# Designing a minibinder against YbeY

A tryptophan on one helix of the endoribonuclease YbeY, from Exiguobacterium sp., marks the site where an 85-residue minibinder was modelled, alongside phenylalanines and many acidic side chains. Every structure and outcome here came from computation, and none was measured.

Target: MQIISNDEHELLTTSQIELVESILQHAAQLEGVEEPSELSVTYLTNAEIHEVNREWRGKDAPTDVISFAFDEMGDEEMDFMLDEDEPHLLGDLVISVERCREQAADYGHSFERELGFLAIHGFLHLLGYDHMTPEEEAEMTARQEEVLTHFELKRGNV

Starting binder: QRPPRSRVVRGLWEQIEQRLRKLIRRLMKELAALMQQLRASGEPDEELARKIERLRRKIARLRAMFERRKYAYTTDPDDDDARRQ

The two are predicted to dock like this:
Amino acid sequence: MQIISNDEHELLTTSQIELVESILQHAAQLEGVEEPSELSVTYLTNAEIHEVNREWRGKDAPTDVISFAFDEMGDEEMDFMLDEDEPHLLGDLVISVERCREQAADYGHSFERELGFLAIHGFLHLLGYDHMTPEEEAEMTARQEEVLTHFELKRGNV
Amino acid sequence: QRPPRSRVVRGLWEQIEQRLRKLIRRLMKELAALMQQLRASGEPDEELARKIERLRRKIARLRAMFERRKYAYTTDPDDDDARRQ
Repeated sequence: MQIISNDEHELLTTSQIELVESILQHAAQLEGVEEPSELSVTYLTNAEIHEVNREWRGKDAPTDVISFAFDEMGDEEMDFMLDEDEPHLLGDLVISVERCREQAADYGHSFERELGFLAIHGFLHLLGYDHMTPEEEAEMTARQEEVLTHFELKRGNV
Repeated sequence: QRPPRSRVVRGLWEQIEQRLRKLIRRLMKELAALMQQLRASGEPDEELARKIERLRRKIARLRAMFERRKYAYTTDPDDDDARRQ
């Protein structure tokens, strides 16, 4: 999976961006994401994600992560060979670094734990995970914790 | 005070729009190919006709994405509950 990370405001360190990329690559392997595939991740301030949320979801409020799912995954009727130069477009993730920092403090998590959680959560939504039922919620939660545990980012860690 | 529109946010929208247009273009090519296949067969093919209709619906949903915002997801209160256990 090719990941395009955008952090023009330099809100994150290089190692934090690389951590997110590693987390998402591992999640993609666990989910059996077909190659070639592409995902973008854009890191924003609260003011910027507020603007995105207002324009795209009609909600005049900030949020922590937004996913833009292109409905390309899991459609067998659309199973055709792509040009090698045109990967499967999974979608786009948008993360508020400021909101992530606030939530990490509020929950008593490390910043890296919260950052990884928001990235995985948004990514699973791109793949069609939902939490409309208790069973769906449990499955999504279990996968999120499995990935975070692999990177030693458990609840309550510093 | 409302902050001015960020150059970064503008770049994000351009990137999303470009990707969406690429996807729609590919799906339109596949639609044309399937329609030609249906005409060339000369016989009724319900499975192929059904595939064509699903593809038309997918293209229509993607074209409406910027107008209706149906394909954008965010965290909701339930995500915070999952982390508080």

Each mutant was built on the current lead, the best design up to that point, and compared with it. Substitutions always refer to the binder.

## The first helix and the loop after the second

The first mutant combined L20Q and T74I. Binder Leu20 had packed on target Phe70, and Thr74 on target Arg57 and Ile66. Computed binding was essentially unchanged, so neither was kept. The glutamine still lay against Phe70, while the isoleucine added target Asn53 and Thr63 to its neighbours. More contact did not mean a better prediction.

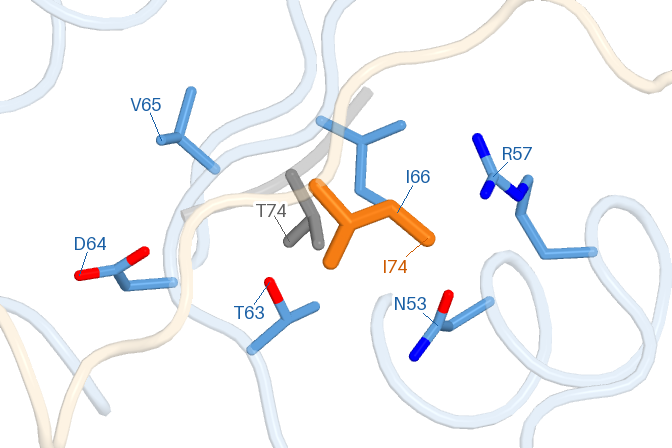
T74I near target Asn53, Arg57, Thr63 and Ile66, with the old side chain gray, the new one orange and target residues blue. The close-ups each come from a single predicted structure, whose polar contacts are dashed; the text follows the consensus of the predictions, so the two can differ.

Next came V8Q, M65F, T75M and D76L. Binder Val8 had rested on target Glu8 and His9, Met65 had grazed target Trp56 and Ala69, Thr75 had packed on target Val65, and Asp76 had no regular partner. This mutant underperformed in silico. It could not be placed reliably on the target, so its contacts offered no explanation.

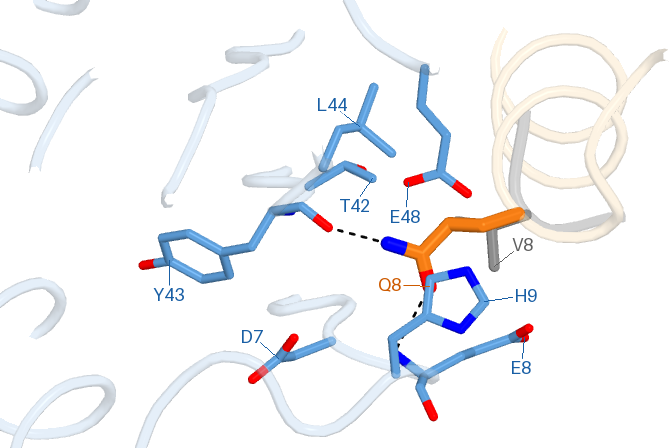
V8Q beside target Glu8, His9 and Leu44.

R7Y, V8I, L62F and M65I changed binder Val8 and Met65 again, along with Arg7, which had formed a salt bridge with target Glu8, and Leu62, which had no lasting contact. The design was predicted to bind more weakly, and its placement was also uncertain. Both mutants had enlarged Val8, which might suggest limited room there, but neither tested that alone.

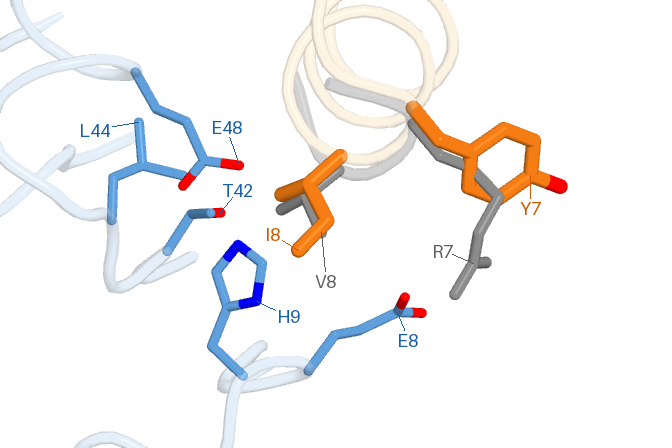
V8I and R7Y near target Glu8 and His9.

L23Q and T74N replaced a binder leucine on target Phe70 and the threonine beside target Arg57 and Ile66. The prediction hardly moved, and the starting design remained the current lead. The glutamine shifted to target Leu89, and the asparagine hydrogen-bonded to Arg57. Binder position 74 seemed to tolerate both polar and nonpolar side chains.

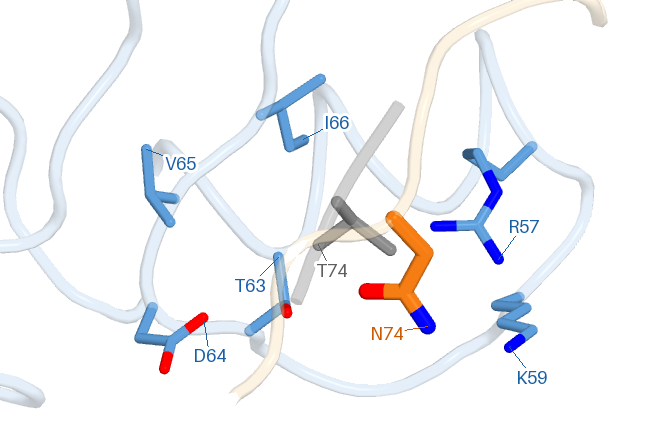
T74N with target Arg57, Thr63 and Ile66.

## The acidic rim and the binder's loops

E30K reversed the charge of a binder residue lying on target Phe80, and P77G replaced a proline with no consistent contact. Computed binding went up, making this the current lead. Binder Lys30 formed a salt bridge with target Asp83, while Gly77 stayed clear of the target. A positive charge plausibly suited this acidic rim, though the glycine's flexibility could also have contributed.

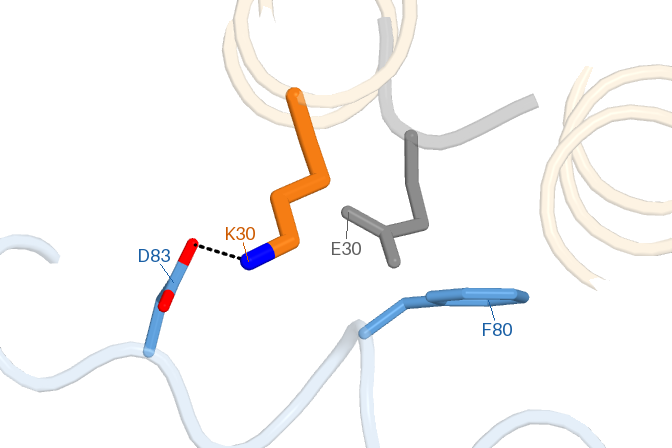
E30K near target Phe80 and Asp83.

The following mutant carried R5Y, S6R, Y73H and G77L. Binder Arg5 had paired with target Glu55, Ser6 had hydrogen-bonded to target Glu48 and Glu51, Tyr73 had packed on target Ala69, and Gly77 had been free. It came out behind in the prediction. The leucine nestled against target Val65, Phe117, Leu118 and His121, and the histidine hydrogen-bonded to target Glu72. However, the salt bridge and hydrogen bonds of binder positions 5 and 6 disappeared, which may have outweighed those gains.

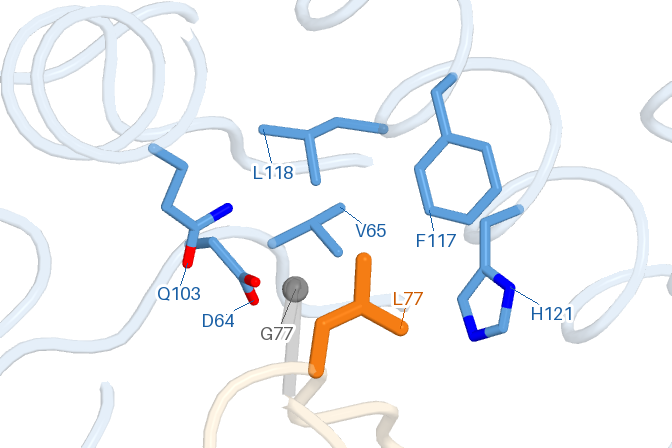
G77L among target Val65, Phe117, Leu118 and His121.

## Around the target's tryptophan

I16V, R26W, R69H and D79G were tried together. Binder Ile16 had packed on target Phe68, Phe70 and Asp92, and Arg26 had met target Glu86 and the Pro87 backbone. Binder Arg69 had lain on target Trp56, and Asp79 had brushed target His131. The mutant was predicted to bind worse. The shorter valine lost both phenylalanines, the new tryptophan lost the backbone hydrogen bond, and the histidine left Trp56. Any of these losses could have mattered.

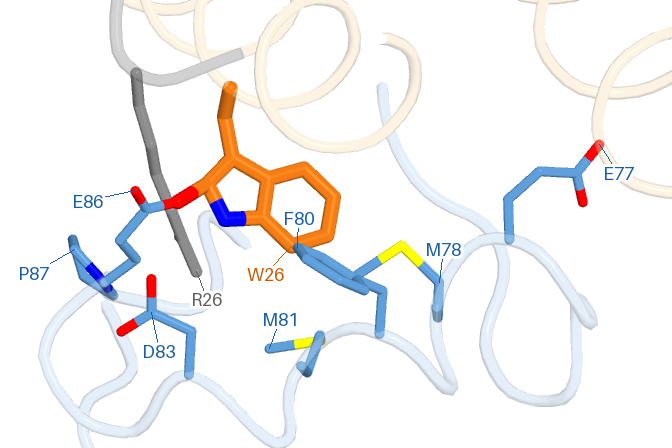
R26W near target Glu86 and Pro87.

W13T, on its own, shrank a binder tryptophan that had covered target Val52, Glu55, Trp56 and Phe68 and hydrogen-bonded to Glu55. It outperformed the current lead in silico and replaced it. The threonine kept a hydrogen bond to Glu55, while binder Ile16, Glu17 and Leu20 now packed on Trp56. The bulky ring had probably kept the rest of the helix from settling against the target's own tryptophan.

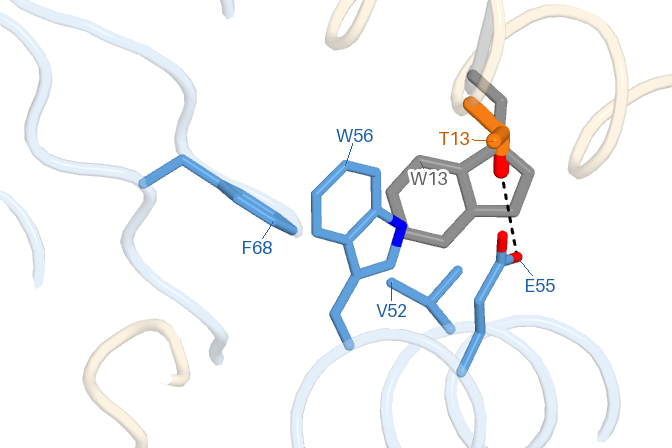
W13T beside target Val52, Glu55, Trp56 and Phe68.

## The second helix and the tail

R83Y altered a binder arginine that, in the current lead, only skimmed target Phe117. Computed binding went down. The tyrosine found no stable partner, and elsewhere binder Arg68 lost its contacts with target Glu55 and Trp56. The cost may have been indirect, since the local contacts explained little.

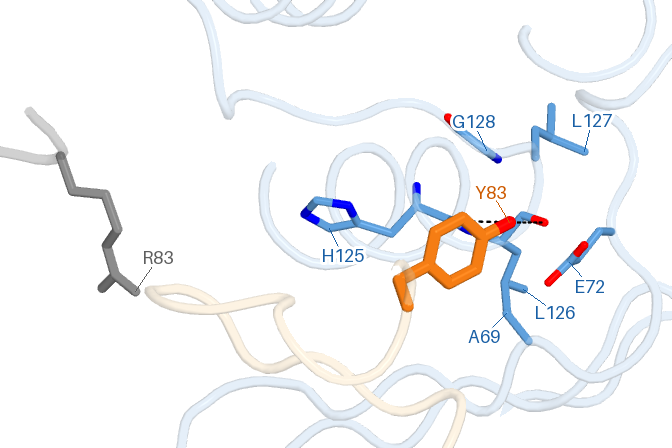
R83Y, with the old binder laid onto the new pose, and target Ala69, Glu72 and His125.

In the mutant with K58W, A72V and R84K, the outgoing residues were a lysine paired with target Asp71, an alanine on target Phe68 and an arginine on target Tyr107. It was predicted to bind more tightly and became the current lead. Binder Trp58 hydrogen-bonded to the backbone of target Phe70 and spread over target Asp71, Glu72, Met78 and Met81. Binder Val72 reached target Trp56 and Arg57 as well as Phe68, whereas Lys84 scarcely met Tyr107. The added nonpolar surface was a likely reason, though no substitution was isolated.

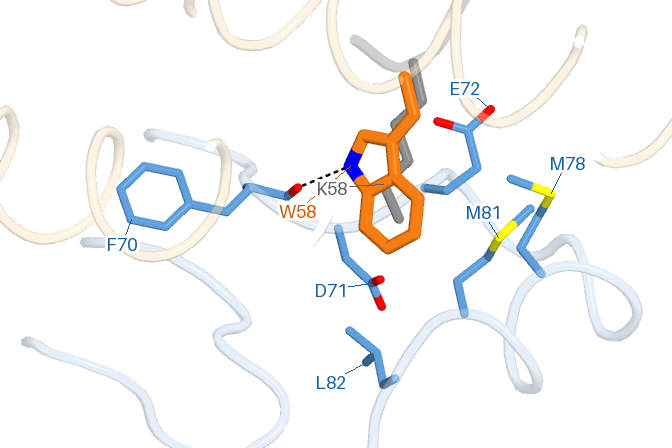
K58W with target Phe70, Asp71, Glu72, Met78 and Met81.

T75S and A82P followed. Binder Thr75 had hydrogen-bonded to target His121 and the Val65 backbone, and Ala82 had packed on target Phe117. The mutant finished level in the prediction and was set aside. The serine hydrogen-bonded to target Asp64 and stayed against His121, perhaps an even trade, while the proline made no lasting contact.

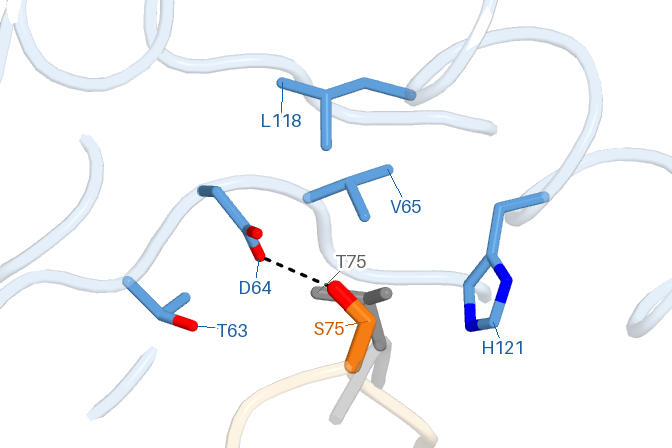
T75S near target Asp64, Val65 and His121.

## The edges of the interface

Another mutant joined V9S, Y73V, D78K and D81E. Binder Val9 had packed on target Glu48, Glu51 and Val52. Binder Tyr73 had touched target Ala69 and Met73 and made a backbone hydrogen bond with target Ser67, while neither aspartate had a regular partner. Predicted binding stayed about the same, and nothing was carried forward. The serine hydrogen-bonded to Glu51, and the valine kept the Ser67 bond, which needs no particular side chain.

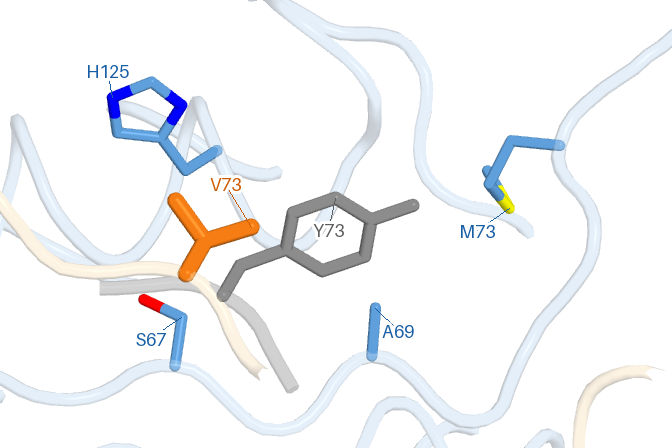
Y73V with target Ser67, Ala69, Met73 and His125.

D80N removed the charge from a binder aspartate with no persistent target contact. It made no clear difference in silico and was not kept. The asparagine was equally unengaged, the likely reason.

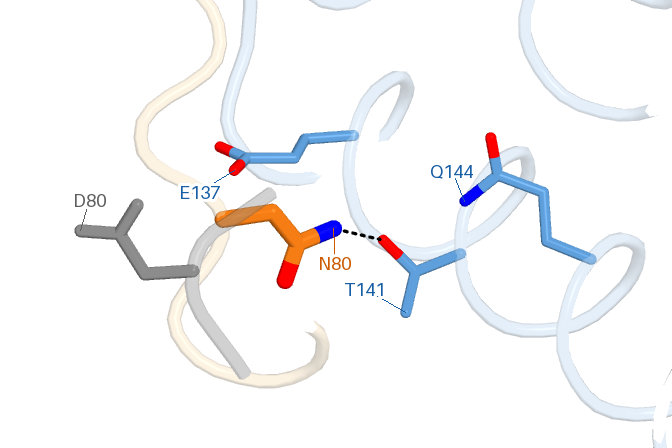
D80N with target Glu137, Thr141 and Gln144.

P3A, K22Y, M65I and R83A came as a set. Binder Pro3 and Lys22 had no firm contacts, and Met65 had packed on target Phe68 and Phe70. Binder Arg83 had by then formed salt bridges with target Asp64 and Glu114 and touched target Gln103, Tyr107 and Phe117. The mutant came out ahead in the prediction and became the current lead. Neither alanine engaged the target, the tyrosine grazed target Glu86 and Leu89, and the isoleucine held only Phe70. These contacts did not explain the gain, although the second helix made new ones with target Asp71, Glu72 and His88. M65I had also appeared in an earlier underperformer, a warning against judging a substitution by its group.

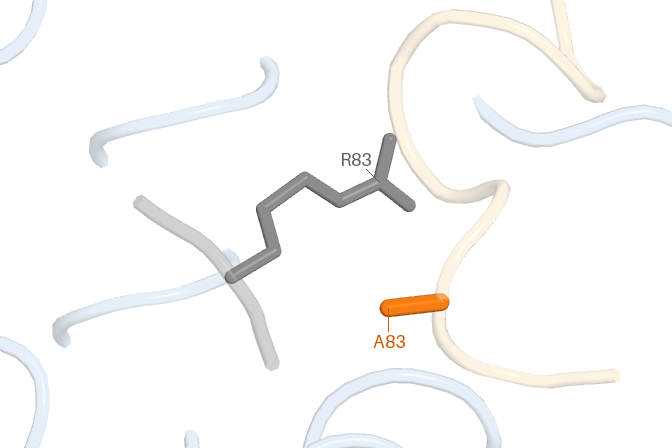
R83A, with the old binder laid onto the new pose and no target residue close enough to draw.

A33E, D81S and A82P changed binder residues that all lacked consistent contacts. Computed binding held steady, and the current lead stood. Of the new residues, only the proline reached the target, lightly touching Tyr107.

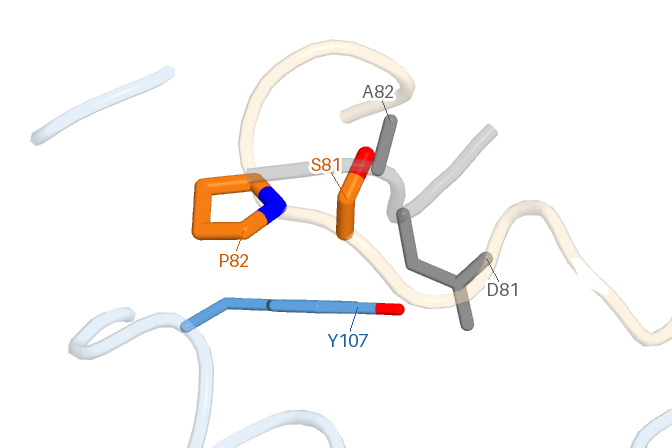
A82P and D81S near target Tyr107, with the old binder laid onto the new pose.

D80N and D81S together neutralized two unengaged binder aspartates. The mutant was predicted to bind about as well as the current lead and was not adopted. The asparagine merely brushed target His121 and His131, and the serine stayed free, suggesting these charges mattered little.

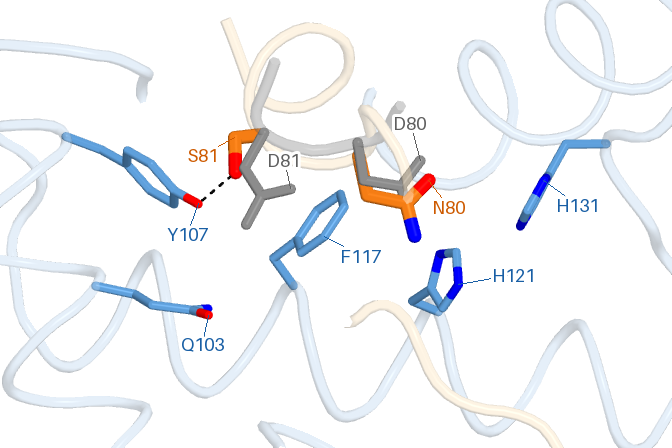
D80N and D81S with target Tyr107, Phe117, His121 and His131.

## The complex as a whole

The best design carried E30K, P77G, W13T, K58W, A72V, R84K, P3A, K22Y, M65I and R83A. It was predicted to bind far better than the starting design, with a confidently modelled interface.

Final binder: QRAPRSRVVRGLTEQIEQRLRYLIRRLMKKLAALMQQLRASGEPDEELARKIERLRRWIARLRAIFERRKYVYTTDGDDDDAAKQ

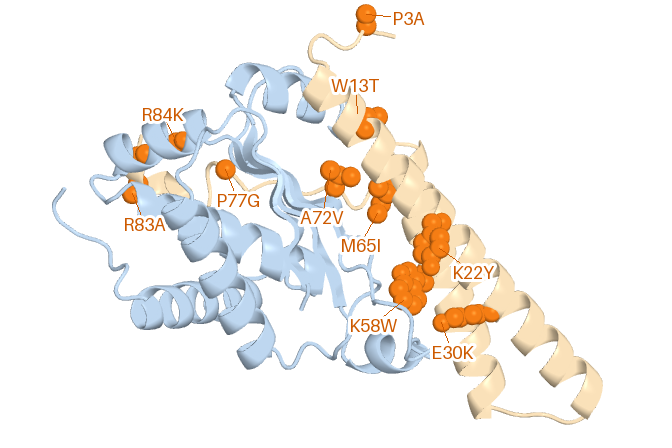
The whole final complex, with the target pale blue, the binder pale orange and side chains that differ from the start as orange spheres.

The predictions favored nonpolar cover for target Trp56, Phe68 and Phe70, supplied by binder Ile16, Leu20, Leu23, Leu62, Ile65 and Val72. They favored a small threonine over tryptophan at binder position 13, the only gain traced to a single substitution, and they appeared to welcome tryptophan at 58, against the target loop following Phe70.

Around this core, binder arginines at 7, 19, 26, 57 and 68 paired with target Glu8, Asp92, Glu86, Glu72 and Glu55, respectively. Binder positions 71 and 73 made backbone hydrogen bonds with target Ala69 and Ser67, and side chains at 73 to 75 seemed tolerant of several changes.

The predictions argued against tryptophan at binder position 13 and tyrosine at 83. More tentatively, since these changes came in groups, they disfavored enlarging Val8, shortening Ile16, or giving up the polar contacts at positions 5 to 7 and 26.